The surface this binder covers on ribosomal protein L22e from Pucciniales, the rust fungi, is a patchwork of helices, loops and a bit of strand. Two tyrosines and a valine offer a place for greasy side chains to settle, while polar residues and exposed backbone offer hydrogen bonds. The binder is a helical miniprotein of 76 residues. Every structure and binding effect described here is a computed prediction, not a measurement.

Target sequence: MTSKAAVSHKFFVDFKKPASDGVFDGPAFEKFLHDRIKVDGRAGQLGDKIKIQSEGVHKLSVSSTIPFSKRYLKYLTKKFLKKHQIRNYIRVIASSKNTYELRYFLVDEPDAEEEDDA

Starting binder: MSEETEREVARIKEAYVQRAEKAKDEEETKRIIEEAEEDIIRFFEEKGLGKEAKSLTKEEILIIEAKVHVRRRRRQ

The predicted pose of the binder on its target:
Amino acid sequence: MTSKAAVSHKFFVDFKKPASDGVFDGPAFEKFLHDRIKVDGRAGQLGDKIKIQSEGVHKLSVSSTIPFSKRYLKYLTKKFLKKHQIRNYIRVIASSKNTYELRYFLVDEPDAEEEDDA
Amino acid sequence: MSEETEREVARIKEAYVQRAEKAKDEEETKRIIEEAEEDIIRFFEEKGLGKEAKSLTKEEILIIEAKVHVRRRRRQ
Repeated sequence: MTSKAAVSHKFFVDFKKPASDGVFDGPAFEKFLHDRIKVDGRAGQLGDKIKIQSEGVHKLSVSSTIPFSKRYLKYLTKKFLKKHQIRNYIRVIASSKNTYELRYFLVDEPDAEEEDDA
Repeated sequence: MSEETEREVARIKEAYVQRAEKAKDEEETKRIIEEAEEDIIRFFEEKGLGKEAKSLTKEEILIIEAKVHVRRRRRQ
């Protein structure tokens, strides 16, 4: 056994707003992540290396003892949104170092607001 | 905005979502959404949120559209 290192990565996806609106299915997202996260090139075989936990009804966490990037979580989250045909309504925003938040598009269109013609 | 205001606008949205979900075509859907926009702007103005009413309403309209889309898809 060459690795018992507890390299702990813990990331969150907060979907409170779209879930409370009935637009985003948290349980389906949890199952999707379980089925799609690859460990040693194999999806759906998380073992003790990846743990997905519901943090109430509006958020989940992904914990890992192996290399697992925040960006990989964003990629999977975007794939879920596309699969469920809600990608046009929902953005995946880095709200903090370890957290993505799902927001509706109009809340986060800063390029339109930040364009200063003066 | 308060939890009570959010619940009130949610009830308004739900009424329009149900109407739009049953719309016979895209023209009727558009008309219902336009009515919702006018109603929700007025609602926010009555709540003293007049300065924010347009931006808040744009978000609420997007939510209505997303709900209609998801419900239509689930009925498949």

The binder's third helix does nearly all the touching. Its L62, I63, A66 and V70 lie across the target's V23, Y89 and Y104. Around them, binder K58 meets target L106, binder K67 meets target D21, and binder H69 and R73 hydrogen-bond to target Q85. Swaps are always in the binder, and each variant is built from and compared with the baseline, the best design so far.

The first variant swaps K to L at position 13, and the predicted effect is negative. Binder K13, on the first helix, sits near the like charge of target K17, while leucine makes no lasting contact. Removing a repulsion sounds useful, so the contacts do not explain this result.

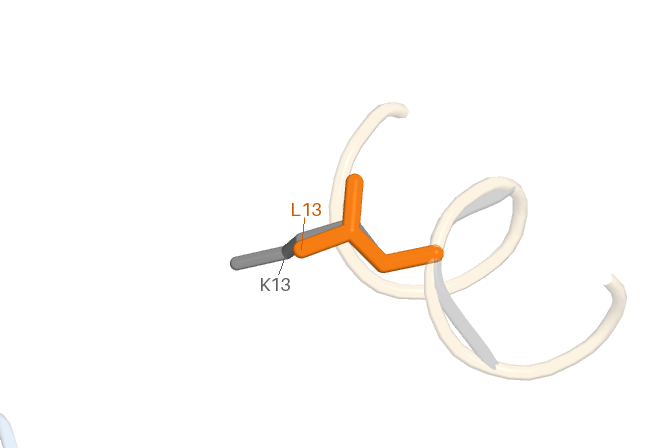
K to L at position 13, with the old binder laid onto the new pose, the old side chain gray and the new one orange; target residues, blue in close-ups, are too distant to draw here. Throughout, dashed lines are the polar contacts of just the one model drawn; the text counts only contacts that most of the models share.

Next come L to D at position 62, E to D at position 65 and K to E at position 67. Together they are expected to hurt badly, and the binder can no longer be placed reliably. Its L62 lay against target Y89, Y104 and F105, a costly place to bury a charge, and a glutamate at 67 might repel target D21.

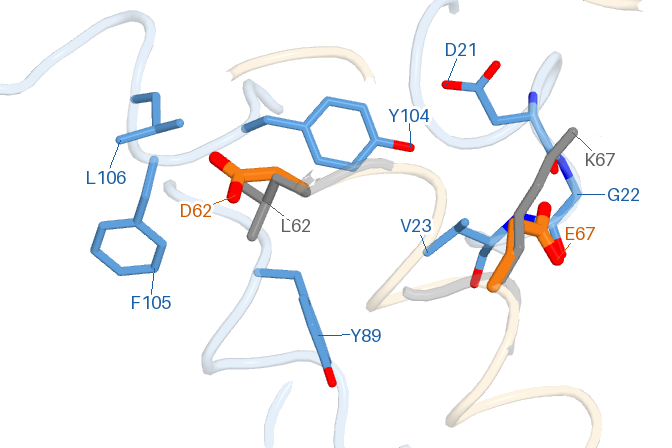
L to D at position 62 and K to E at position 67, laid onto the earlier pose beside target D21, Y89, Y104 and F105.

With K to R at position 13, E to Q at position 59 and A to I at position 66, the design is predicted to bind much more weakly. No convincing complex emerges. Binder A66 fits against target V23 and Y89, where a branched isoleucine may lack room, though the swaps cannot be judged separately.

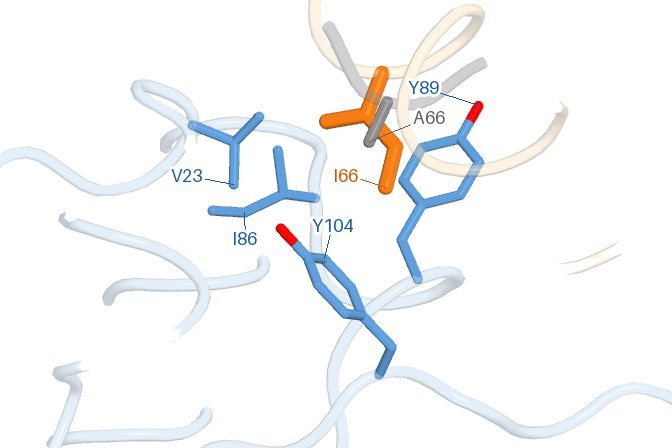
A to I at position 66, with target V23, I86, Y89 and Y104.

Another variant combines E to P at position 65, K to M at position 67 and H to V at position 69. The predicted effect is strongly negative, leaving the binder's position uncertain. Proline could kink the very helix that forms the interface, and valine cannot reproduce the hydrogen bond from binder H69 to the backbone of target Q85.

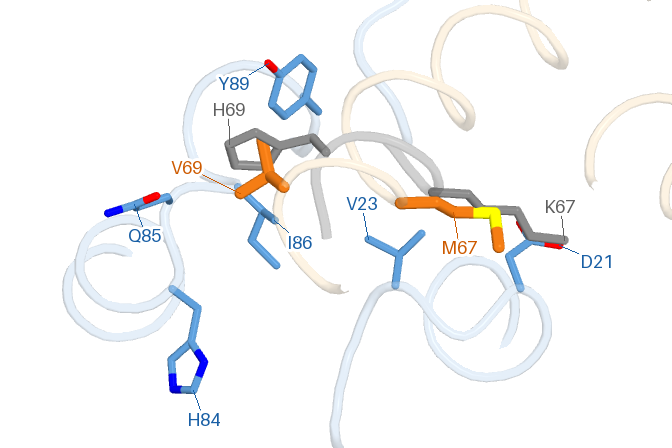
H to V at position 69 and K to M at position 67, near target D21, V23, Q85 and Y89.

Swapping L to M at position 62, V to M at position 70 and R to N at position 73 is expected to hurt a great deal. There is no trustworthy structure to inspect, but the old residues span the site, from target Y104 through V23 to Q85. Flexible methionines may fit less snugly, and asparagine may fall short of target Q85.

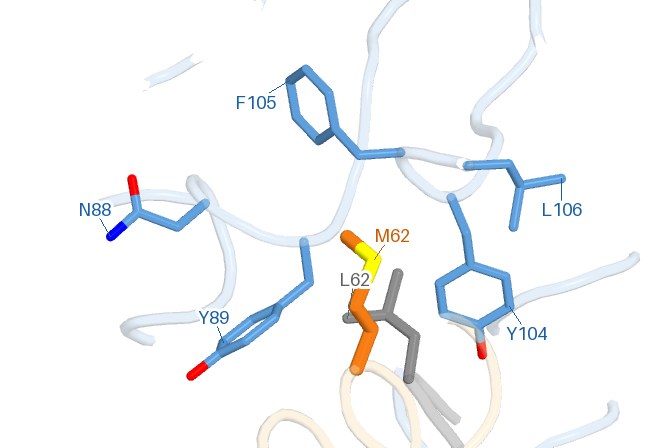
L to M at position 62, among target Y89, Y104 and F105.

What about K to A at position 58, K to Y at position 67 and R to V at position 74? Predicted binding is far weaker, with no settled arrangement on the target. The original side chains touched target L106, D21 and, faintly, G22. All were positive, so losing them may make the binder a poorer match for the site's acidic residues.

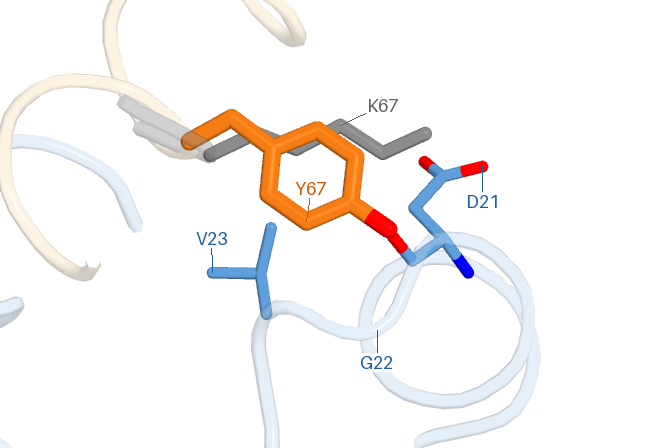
K to Y at position 67, beside target D21, G22 and V23.

For K to R at position 13, E to W at position 65 and K to R at position 67, the predicted effect is large and negative. The binder finds no dependable placement. Its E65 only grazed target Y89, and tryptophan adds much bulk there, but the contacts do not single out a cause.

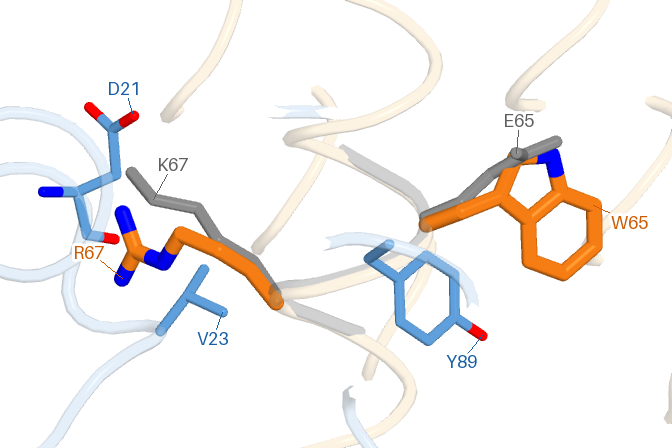
K to R at position 67 and E to W at position 65, with target D21, V23 and Y89.

The next variant carries K to Q at position 58, I to L at position 63 and H to Q at position 69. It is predicted to bind far more weakly, and how it would sit is unclear. Binder I63 rested on target D21 and Y104, and binder H69 on target Q85 and Y89. The replacements are chemically mild, which suggests that shape matters, though losing the lysine near target L106 could also contribute.

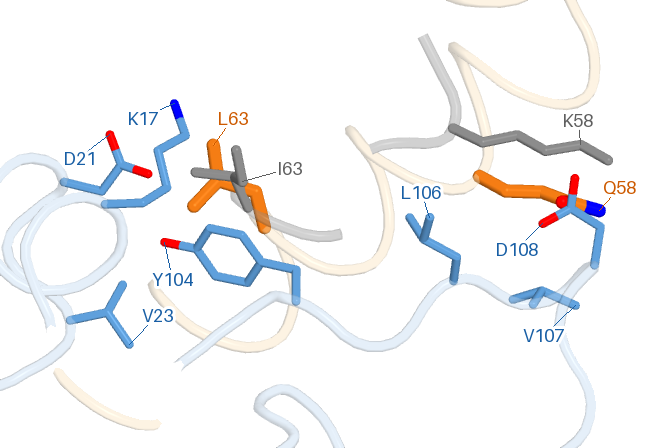
I to L at position 63 and K to Q at position 58, with target D21, Y104, L106 and D108.

Changing L to V at position 62, A to S at position 66 and R to T at position 73 is expected to hurt. The valine touches target Y104 and L106 but gives up Y89 and F105. Serine keeps alanine's contacts with target V23 and Y89. Threonine merely brushes target Q85, losing arginine's hydrogen bond there and its contact with target H84. Shorter reach at 62 and 73 is a plausible explanation.

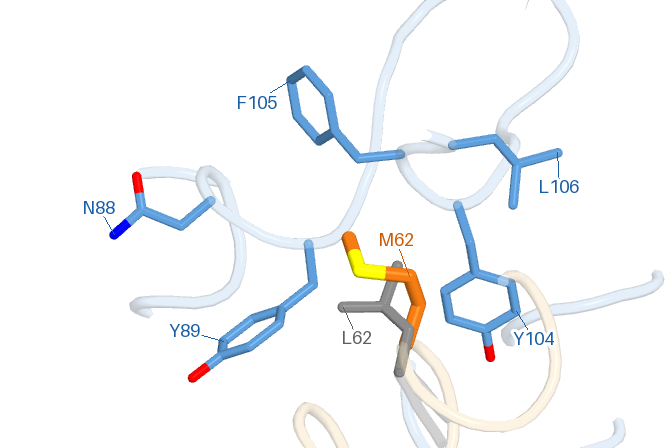
L to M at position 62.A variant with K to R at position 13, L to M at position 62 and V to N at position 70 is expected to hurt severely, and it yields no reliable complex. Binder V70 lay on target V23, a nonpolar partner that probably suits asparagine poorly. The predicted loss is larger than for the combination with valine at 62 and serine at 66, which leaves V70 in place.



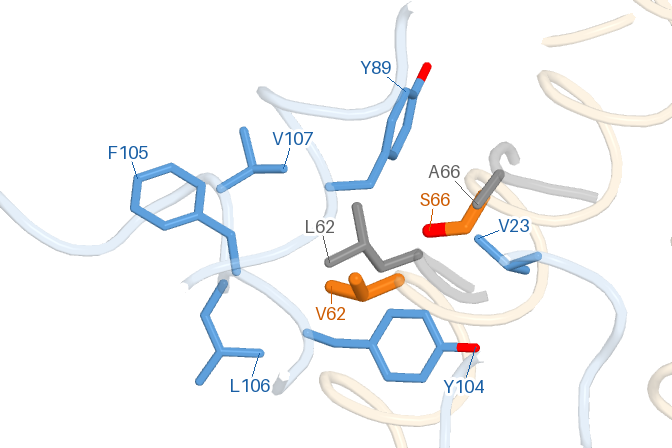
L to V at position 62 and A to S at position 66, with target V23, Y89, Y104 and L106.

On its own, K to R at position 67 has a negative predicted effect. Lysine lay against target D21, whereas arginine hydrogen-bonds to that residue's backbone without the same packing. The new bond apparently does not make up for the change in fit.

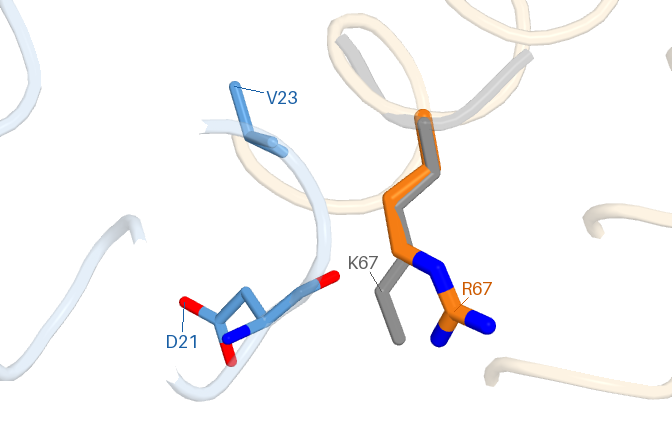
K to R at position 67, beside target D21 and V23.

Taken together, K to P at position 58, K to L at position 67 and R to S at position 73 are predicted to weaken binding. Proline loses touch with target L106, leucine shifts from target D21 to G22 and V23, and serine only skims target Q85. The new nonpolar contact seems too little to offset the losses at both ends of the interface.

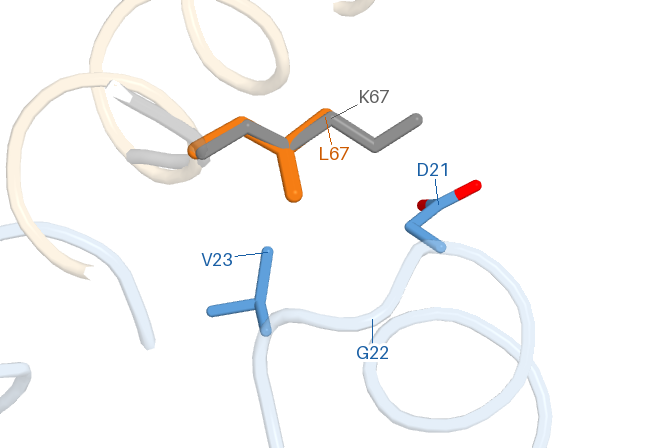
K to L at position 67, with target D21, G22 and V23.

Now take K to Q at position 47, S to R at position 55 and E to Q at position 59. This variant is predicted to bind more tightly and becomes the baseline. Positions 47 and 55 have no consistent target contact before or after. Position 59 goes from grazing target K17, Y104 and L106 to grazing Y104, F105 and L106. Those contacts explain little, although removing an acid and adding an arginine may suit the target's acidic tail.

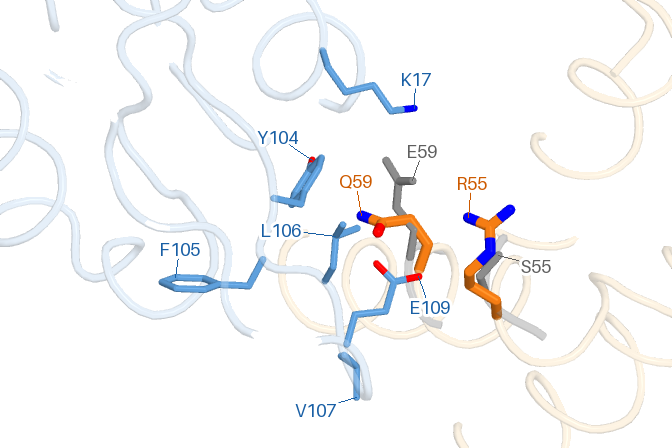
E to Q at position 59 and S to R at position 55, with target Y104, F105, L106, V107 and E109.

Swapping K to R at position 58 leaves predicted binding about the same, so the lysine stays. In the current baseline it lies against target V107 and forms a salt bridge with target D108. Arginine does both too, suggesting that either long, positive side chain can serve.

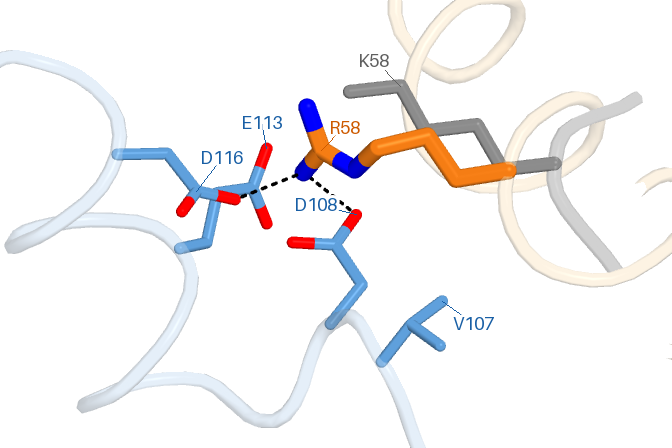
K to R at position 58, with target V107, D108, E113 and D116.

A single swap of L to F at position 62 is expected to help, and it is carried forward. Phenylalanine keeps leucine's contacts with target Y89, Y104 and F105 and also reaches V107, which binder K58 stops touching. A broad, rigid ring probably fills this aromatic patch more fully.

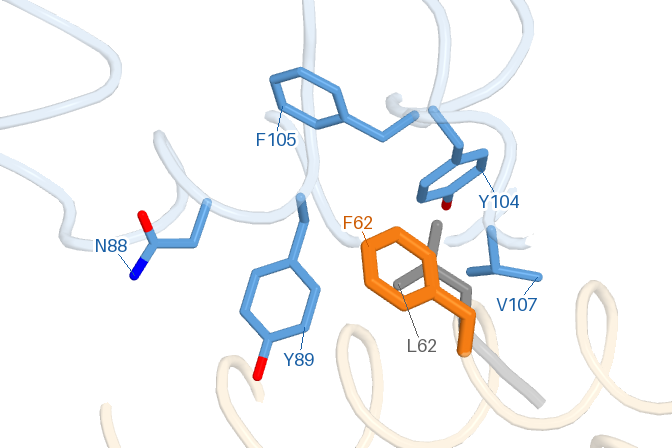
L to F at position 62, among target Y89, Y104, F105 and V107.

With H to V at position 69, the design is predicted to bind more weakly, and histidine is retained. Valine still touches target Q85 and Y89 but loses the hydrogen bond to the Q85 backbone. Binder E65 settles against target Y89, and binder R73 moves its hydrogen bond from the backbone of target H84 to the side chain. Neither adjustment appears to compensate.

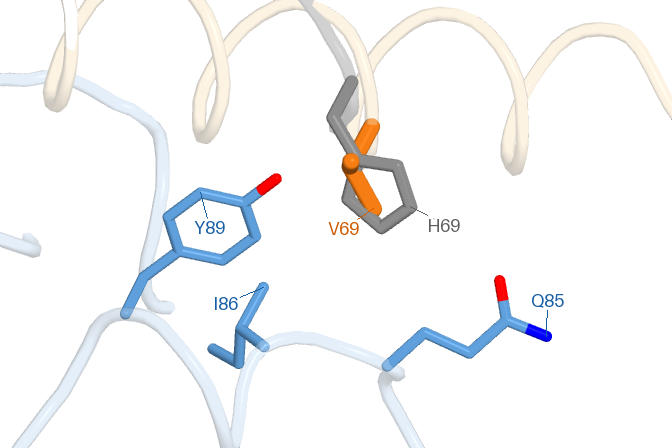
H to V at position 69, beside target Q85, I86 and Y89.

Next are E to F at position 65, A to S at position 66 and R to K at position 73. The predicted effect is sharply negative, and the binder has no clear docking position. Its R73 was bonding to target Q85 and the backbone of H84, an arrangement lysine may struggle to copy. Added bulk or polarity beside target Y89 could matter as well.

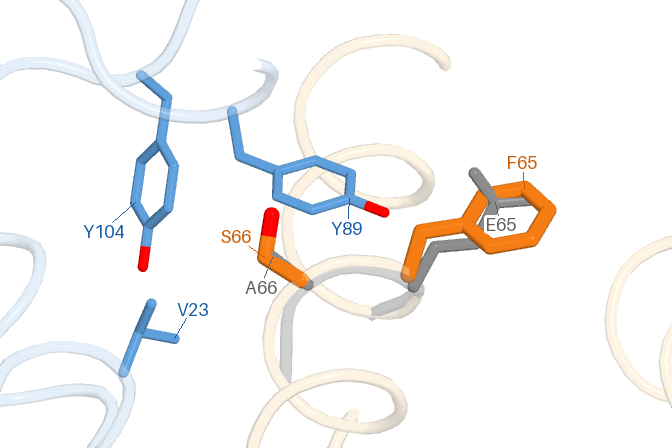
A to S at position 66 and E to F at position 65, with target V23, Y89 and Y104.

Combining K to Y at position 67, R to L at position 73 and R to W at position 74 is expected to hurt greatly. The complex is too uncertain to read. In the baseline, the lysine touches target D21 and the arginines hydrogen-bond to target H84, Q85 and G22, so largely nonpolar replacements probably suit this rim poorly.

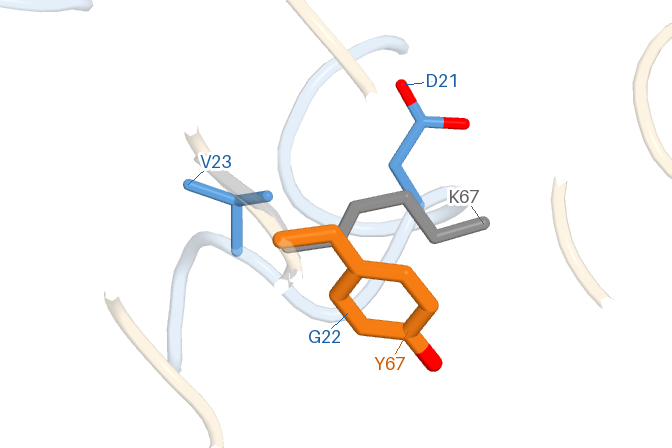
K to Y at position 67, near target D21, G22 and V23.

Another variant brings E to R at position 38, I to L at position 41 and K to Q at position 67. The predicted effect is positive, and all three swaps join the baseline. Glutamine keeps lysine's packing against target D21 and adds a hydrogen bond to its backbone, where arginine managed only the bond. That is an appealing explanation, but positions 38 and 41, on the second helix and without steady target contact, might help through the binder's own fold.

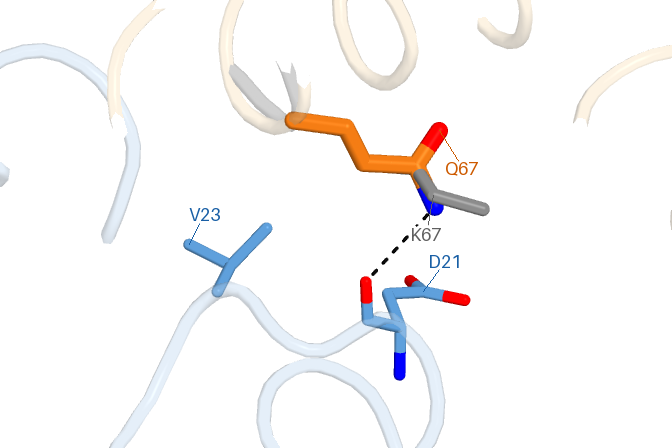
K to Q at position 67, beside target D21 and V23.

This is the best design overall, predicted to bind much more tightly than the start: MSEETEREVARIKEAYVQRAEKAKDEEETKRIIEEAERDILRFFEEQGLGKEAKRLTKQEIFIIEAQVHVRRRRRQ

It carries R38, L41, Q47, R55, Q59, F62 and Q67. Its interface is modelled with confidence, and in it binder R55 rests against target D108, while binder Q59 hydrogen-bonds to the backbone of target F105 and V107.

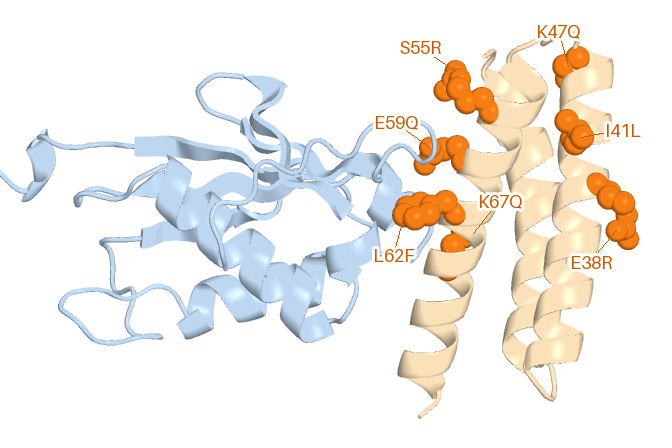
The whole final complex, with the target pale blue, the binder pale orange and side chains that differ from the start as orange spheres.

For this target, the predictions favor a helix with a nonpolar center and polar edges. At the center, they favor phenylalanine at binder position 62 against target Y89, Y104, F105 and V107. Binder I63, A66 and V70 complete that face over target Y104, Y89 and V23, although the case for keeping them rests on combined swaps.

At the edges, the favored side chains hydrogen-bond to the target's backbone: glutamine at binder positions 59 and 67, histidine at 69, and arginine at 73 and 74. Position 58 accepts lysine or arginine. Single swaps argue against leucine at 13, arginine at 67 and valine at 69. More tentatively, the combinations argue against a charged or smaller residue at 62, bulk at 65 or 66, proline in the middle of the binding helix, and anything shorter than arginine at 73.